Engineer: The target is a peptidyl-prolyl cis-trans isomerase from Flavobacteriales.

Target sequence: MRKTFSILFVVGTLLVIGCKENEARRPVSRSGGTFIKESVQRNKKLVGNEEKIIDSIIKSTPEIKYYSSTKGFWYFYETRNEKDTLTPKKGDVAYFDYEINDLYNNVIYTELELRPQTYFVDEQDIMMGLRYGIKLMRKNEKVTFLFPSHIAYGYLGDKNRIGPNVPLRCTVLLKDFKKNE

Starting minibinder: MDEEDEEDEMEYFYEELFYYMYRQFRKFVFKYEEENGKEFNMEEIYEMYNMLIELYMKFIEAFEKFRRKQ

Predicted starting complex, target first:
């Protein structure tokens, strides 16, 4: 049996038969010029659905005070530091712990697996949502973020446990950060 | 190397291309925001992201067509 599935998943070729029902399916599948238009429209529909799921989660937990970002994610404080006003800026070194779950709290990566992070703010490539989210945080805050997939790992996922177009629930503890002199 | 290994190798190359493009997209957006004091909103970021996917898909389609020439 051929493993043309690999090529199909990348290119979205017309291994038209599809009788192998199979394996992982990608939300985007392709051939021809109309294929590209359909892929773009499918992505738009997927994001709209993710936002509806997040909205449903927020409405089902009215006891939690959610905030929204103009960057298109939502968050709430598990621990808030109202005494400080400083947040990480470019060039700072931030020290944080985090875990990654799906929107339904199923564990994808534990805090132990991810290990404590030393992050050079805006000078190191990390998930887009975390980059924006950490800049909202003060020292010693613990925040849970709800990220749509396009600011998480997006179209292809992370090539490990996070599949294509998976929105995430990330809980971050910002332990400390040091300002650049 | 058999046909399955060759096709898996092509999938790997295409995925690596996307990850490079996506990383450059993030770098470009962040750098522009930082240098210009602009903060793109969700709709703007999402539209640019979708254009990136469209570009990637068109390139892969063309590359597969020419690489497989009958």
């Amino acid at each position: 049996m051929r493993k043309t599935f690999s090529i199909l998943f990348v290119v979205g070729t017309l291994l038209v038969i599809g009788c192998k029902e199979n394996e992982a399916r990608r939300p985007v599948s392709r051939s021809g010029g109309t294929f590209i238009k359909e892929s773009v429209q499918r992505n738009k529909k997927l994001v709209g659905n993710e936002e509806k799921i997040i909205d449903s989660i927020i409405k089902s937990t009215p006891e939690i005070k959610y905030y929204s970002s103009t960057k298109g994610f939502w968050y709430f404080y598990e621990t808030r530091n109202e005494k400080d006003t400083l947040t990480p800026k470019k060039g700072d070194v931030a020290y944080f712990d985090y875990e990654i779950n799906d929107l339904y709290n199923n564990v994808i990566y534990t805090e132990l697996e991810l290990r404590p992070q030393t992050y050079f703010v805006d000078e190191q490539d990390i998930m887009m949502g975390l980059r924006y989210g950490i800049k909202l945080m003060r020292k010693n805050e613990k925040v849970t973020f709800l990220f749509p997939s396009h600011i998480a790992y997006g179209y292809l996922g992370d090539k490990n446990r996070i599949g294509p177009n998976v929105p995430l629930r990330c809980t971050v503890l910002l332990k400390d950060f040091k300002k650049n002199e | 190397m058999d046909e399955e290994d060759e096709e898996d190798e092509m999938e790997y190359f295409y995925e690596e291309l996307f990850y490079y493009m996506y990383r450059q997209f993030r770098k470009f957006v962040f750098k522009y925001e930082e240098e210009n004091g602009k903060e793109f909103n969700m709709e703007e970021i999402y539209e640019m992201y979708n254009m990136l996917i469209e570009l990637y898909m068109k390139f892969i389609e063309a590359f597969e067509k020419f690489r497989r020439k009958q």

All structures and effects on binding here are a model's predictions, not measurements.

What does the binder substitution Ile53Val do?

Analyst: The modelled interface improves, and this becomes the running best. Valine rests against the target's Tyr155, as isoleucine did. The binder shifts, its Glu15 pairing with target Lys159 and its Phe25 reaching target Met128, so the smaller side chain may let it settle better.

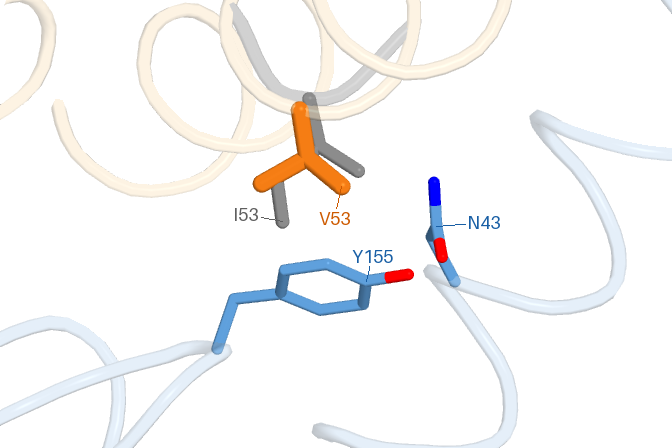
Ile53Val near target Asn43 and Tyr155, with the old side chain gray, the new one orange and target residues blue. Each close-up shows one of several predicted models, with close polar atoms joined by dashes; the text counts only contacts that most of the models share.

Engineer: What about Arg68Lys, near the binder's C-terminus?

Analyst: Computed binding is essentially unchanged, so arginine stays. It hydrogen-bonded to the backbone of target Glu21 and touched Glu23, while lysine finds no lasting partner. Those contacts seem dispensable.

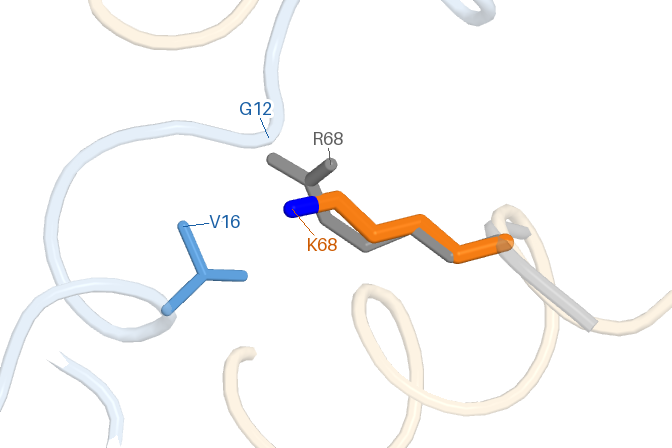
Arg68Lys with target Gly12 and Val16.

Engineer: And Met42Thr + Val53Phe + Glu54Trp in the second helix?

Analyst: Computed binding goes down sharply, and the set is dropped. The old residues touched the target's Glu51 and Thr70 region, Tyr155 and Val40, respectively. The variant cannot be placed reliably. Two bulky rings might crowd the interface, but no single substitution can be blamed.

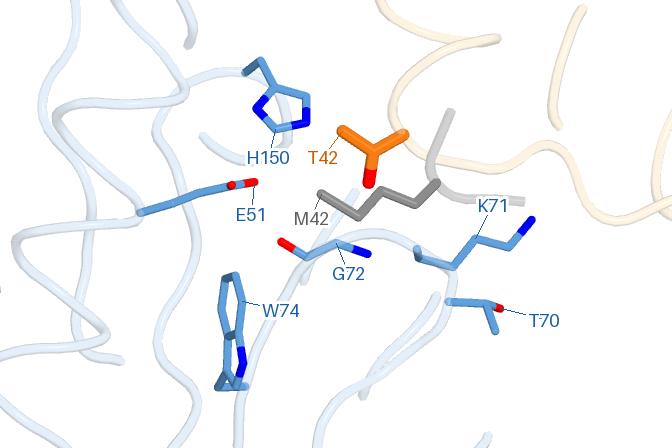
Met42Thr with target Glu51, Thr70, Lys71, Gly72, Trp74 and His150.

Engineer: How does Phe30Arg fare in the first helix?

Analyst: It is predicted to improve binding and joins the running best. Phenylalanine lay against target Met128, Arg131 and Tyr132. Arginine still touches Arg131 and hydrogen-bonds to the backbone of target Asp122, suggesting that this acidic edge suits a long, positive donor. Binder Glu33 also pairs with target Arg131, though the salt bridges from binder Glu15 and Glu34 lapse.

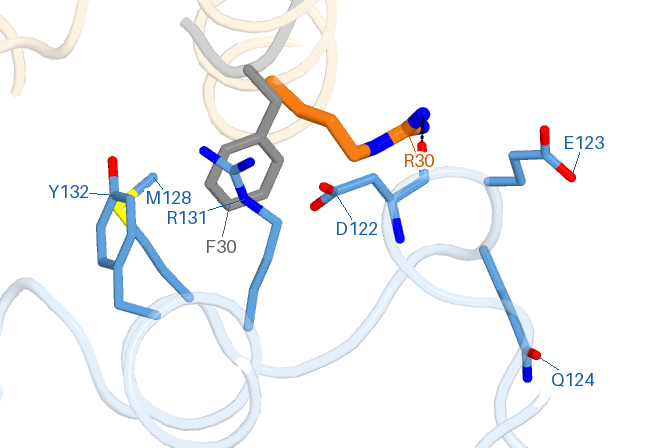
Phe30Arg with target Asp122, Glu123, Gln124, Met128, Arg131 and Tyr132.

Engineer: What comes of Arg23Gln + Phe25Arg + Tyr49Phe + Lys58Tyr?

Analyst: They are computed to be strongly unfavorable and are discarded. No dependable placement emerges. Binder Tyr49 hydrogen-bonded to the backbone of target Tyr155, and phenylalanine lacks its hydroxyl. Position 25 also puts a charge where a ring met target Met128. Either could matter, as could the other substitutions.

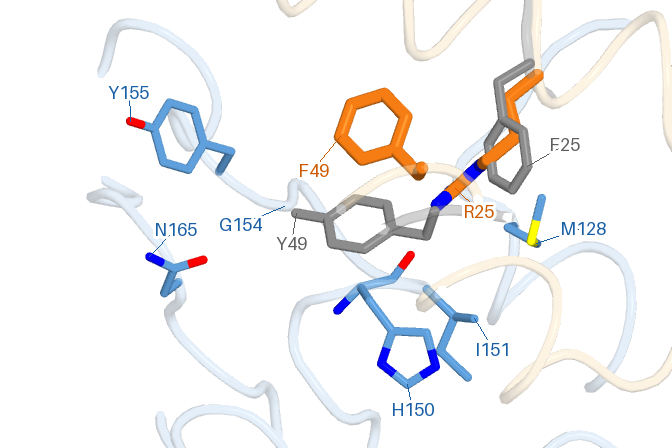
Tyr49Phe and Phe25Arg with target Met128, His150, Ile151, Gly154, Tyr155 and Asn165.

Engineer: And Glu39Lys + Tyr56Ile + Glu61Pro?

Analyst: The modelled interface deteriorates badly, so none is kept. The binding position becomes uncertain. Possible causes are the charge reversal in the binder's loop beside target Lys71, the loss of a ring against target Tyr155, and a proline disrupting the second helix.

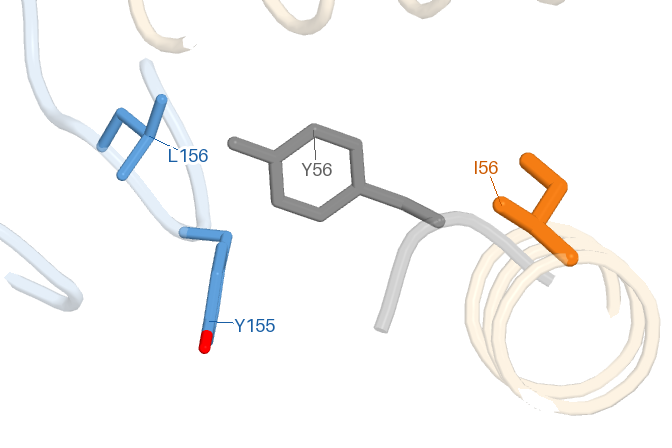
Tyr56Ile with target Tyr155 and Leu156.

Engineer: What does Met42Ala + Met57Glu give?

Analyst: Computed binding goes up substantially, making a new running best. Alanine gives up contact with target Gly72 but keeps the main-chain hydrogen bond to target Thr70, which needs no long side chain. Glutamate lies against target Tyr155, as methionine did, and adds a hydrogen bond to it. That bond may help, but the gain belongs to the pair.

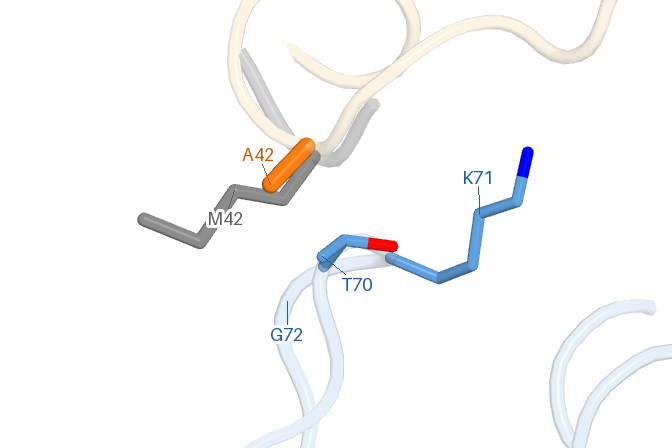
Met42Ala with target Thr70, Lys71 and Gly72.

Engineer: How about Glu16Asn + Leu17Val + Tyr22Met + Val53Tyr?

Analyst: This round is predicted to impair binding severely and is set aside. Position 16 loses its salt bridge to target Lys159, and position 17 its contact with target Val11. Methionine cannot reproduce Tyr22's hydrogen bonds to the backbone of target His150 and Ala152. Binder Tyr53 additionally reaches target Asn43, but binder Tyr19 loses its bonds to target Leu156 and Gly157. A weakened grip on that target loop is a plausible cause.

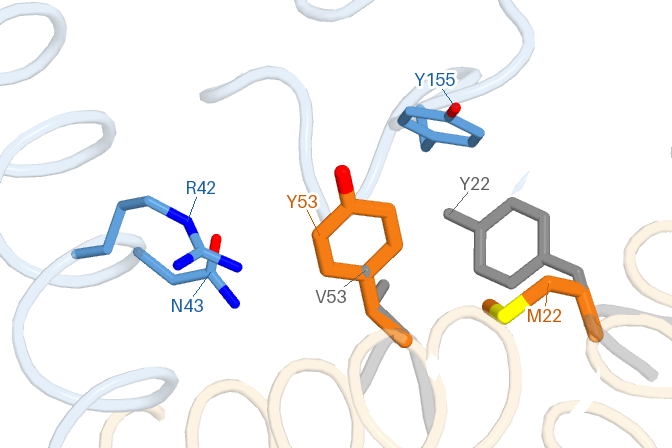
Tyr22Met and Val53Tyr with target Arg42, Asn43 and Tyr155.

Engineer: What happens with Tyr19Phe + Ile45Leu + Tyr46Lys + Asn50Tyr?

Analyst: The combination is computed to be favorable and becomes the running best. Phe19 gives up hydrogen bonds to the target's backbone but stays against its Leu156 and Lys159. Leu45 touches target Lys71 as well as Tyr132. Lys46 trades a bond to the backbone of target Asn43 for a salt bridge with target Glu51. Tyr50 covers target Asn43, Lys44 and Val47, where asparagine met only Asn43. Broader packing and the charge pair may together outweigh the losses.

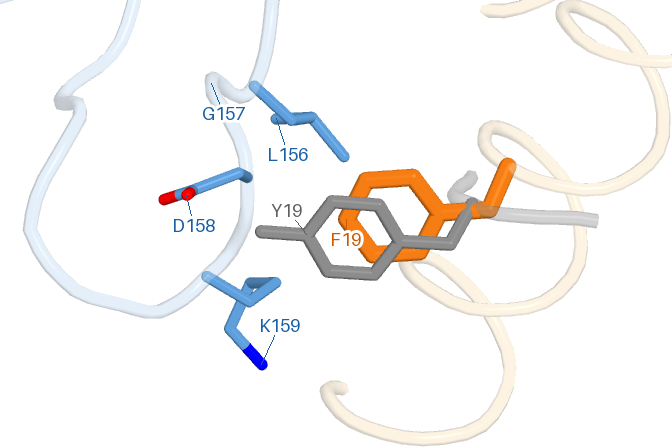
Tyr19Phe with target Leu156, Gly157, Asp158 and Lys159.

Engineer: And Tyr32Lys + Leu55Lys + Lys58Met?

Analyst: The modelled interface improves, and all are carried forward. Positions 32 and 55 have no persistent target contact before or after. Met58 nestles against the target's hydrophobic Phe35 and Ile36, where lysine had no stable hold. That is an appealing explanation, though it is not tested alone, and binder Arg30 also gains a salt bridge with target Asp125.

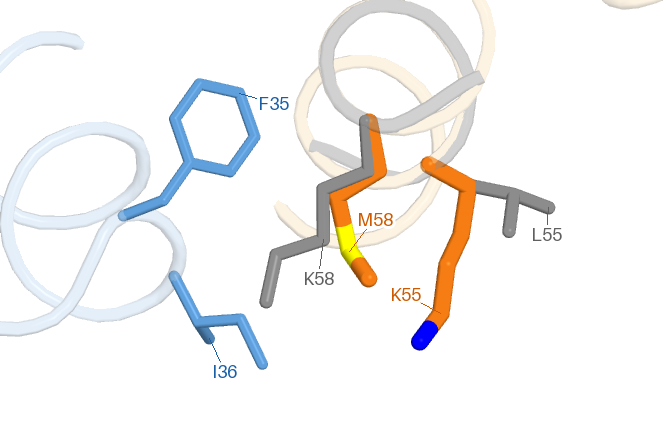
Lys58Met and Leu55Lys with target Phe35 and Ile36.

Engineer: What does Phe18Tyr do in the first helix?

Analyst: Computed binding holds about level, so phenylalanine remains. Tyrosine keeps the packing against target Tyr155 and Leu156 and adds hydrogen bonds to their backbone and that of Tyr153. Binder Arg30 loses its salt bridge, however, and burying a hydroxyl may cost as much as its bonds return.

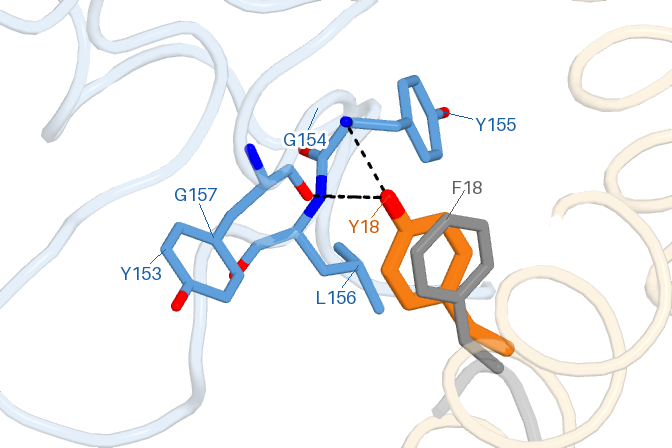
Phe18Tyr with target Tyr153, Gly154, Tyr155, Leu156 and Gly157.

Engineer: And Glu34Asp + Asn41Asp?

Analyst: There is no clear change in computed binding, and the running best stands. The shorter Asp34 still touches target Lys90 but loses the salt bridge, which seems to matter little. Loop position 41 only grazes target Thr70 either way.

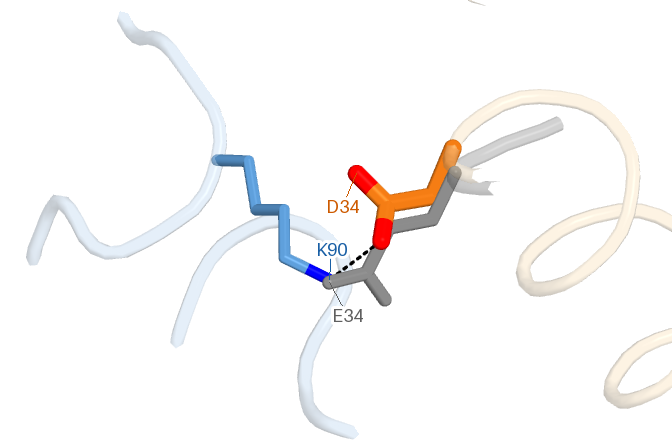
Glu34Asp with target Lys90.

Engineer: How does Glu15Ile + Tyr56Gln fare?

Analyst: Computed binding goes down, so the pair is left out. Isoleucine loses glutamate's contact with target Leu156 and its salt bridge to Lys159. Glutamine replaces ring packing against target Tyr155 with a hydrogen bond, and binder Phe18 slips off that tyrosine too. Either substitution could be responsible.

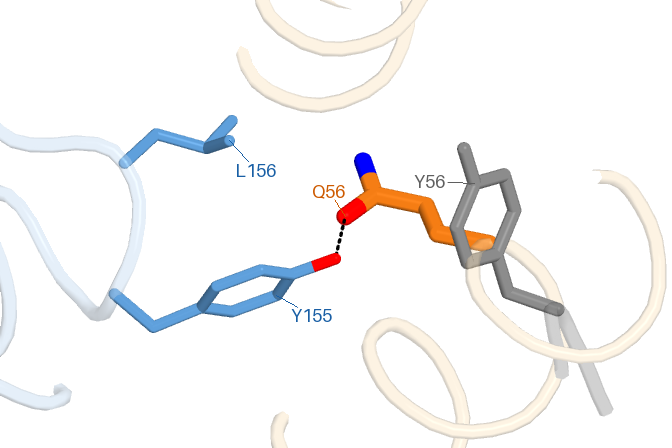
Tyr56Gln with target Tyr155 and Leu156.

Engineer: What about Phe18Tyr + Arg23Lys + Glu34Asp?

Analyst: The modelled interface is about as good as before, and nothing is adopted. Tyr18 again bonds to the target's backbone around Tyr155, Lys23 touches target Asp125 as arginine did, and Asp34 again loses the bridge to target Lys90. Binder Arg30 keeps its bridge this time, so that loss is unlikely to be the whole reason Tyr18 brought no gain earlier.

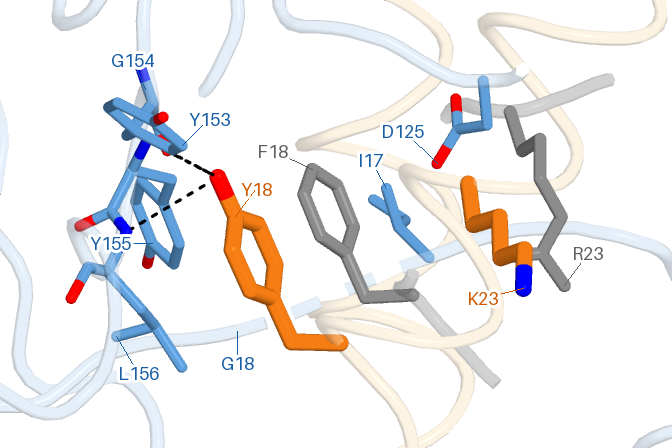
Phe18Tyr and Arg23Lys with target Ile17, Gly18, Asp125 and Tyr153 through Leu156.

Engineer: And Phe25Leu?

Analyst: It is computed to be neutral, and phenylalanine is retained. Leucine loses the ring's contact with target Met128, so that contact appears optional.

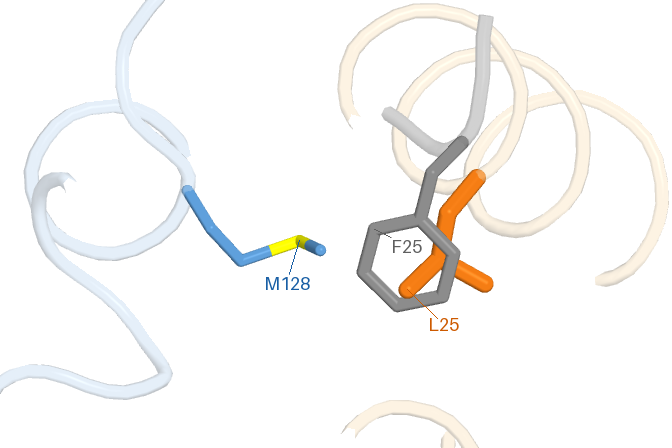
Phe25Leu with target Met128.

Engineer: What comes of Asp5Glu + Arg26His + Glu54Ala?

Analyst: Computed binding hardly moves, leaving the running best in place. Position 5 has no regular partner either way. His26 stays against target Met128 but loses the salt bridge to Asp125, while Ala54 keeps target Ile36 and lets go of Ser39. New contacts elsewhere, including binder Met51 against target Ile36, may compensate.

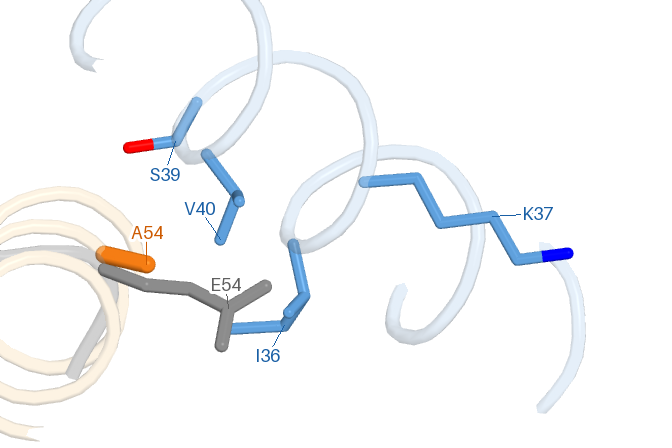
Glu54Ala with target Ile36, Lys37, Ser39 and Val40.

Engineer: And Phe40Leu in the binder's loop?

Analyst: No real effect on binding is predicted, so it is not taken up. Both side chains merely brush target Lys71, leaving little to gain or lose.

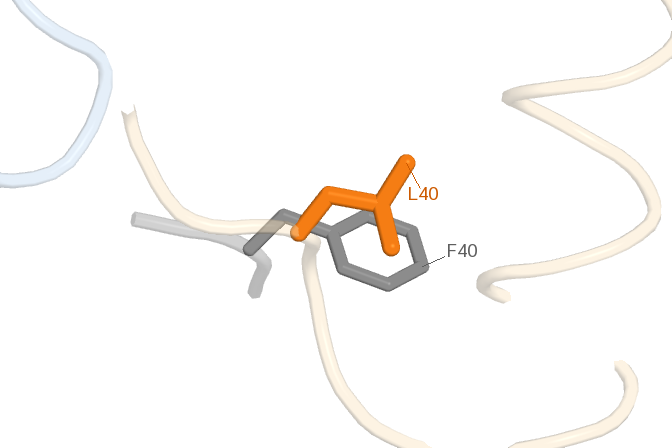
Phe40Leu, with no target residue close enough to be drawn.

Engineer: Which design is best overall, and what does this target want?

Analyst: The best carries Tyr19Phe + Phe30Arg + Tyr32Lys + Met42Ala + Ile45Leu + Tyr46Lys + Asn50Tyr + Ile53Val + Leu55Lys + Met57Glu + Lys58Met. It is predicted to bind far better than the start, with a confidently modelled interface.

Its sequence: MDEEDEEDEMEYFYEELFFYMYRQFRKFVRKKEEENGKEFNAEELKEMYYMLVEKYEMFIEAFEKFRRKQ

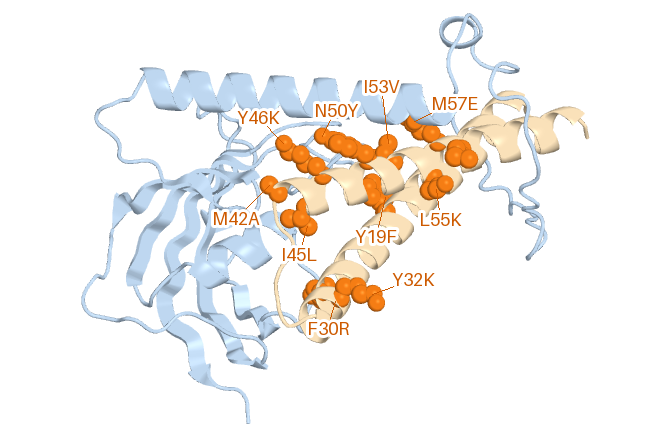
The whole final complex, target pale blue and binder pale orange, with side chains that differ from the start as orange spheres.

The predictions favor enclosing the target's loop around Tyr155 and Leu156. On the binder, that means aromatic rings at 18, 19 and 56, tyrosines at 22 and 49 to bond to the loop's backbone, a compact valine at 53, and glutamate at 57, which also pairs with target Arg42.

Around that loop, they favor matched charges: binder Glu15 and Glu16 for target Lys159, binder Arg30 for target Asp122 and Asp125, binder Glu33 and Glu39 for target Arg131 and Lys71, and binder Lys46 for target Glu51. Binder Tyr50 and Met58 cover the target helix from Phe35 to Val47, binder Leu45 meets target Tyr132, and alanine suffices at 42.

The predictions argue against large rings at binder position 53, proline within the second helix, and removing Tyr22, Tyr49, Tyr56 or the acids facing target lysines 71 and 159. Those warnings all come from combined substitutions, so each is tentative. Extra hydrogen bonds at 18 and conservative swaps at 25, 34, 40 and 68 bring no computed gain.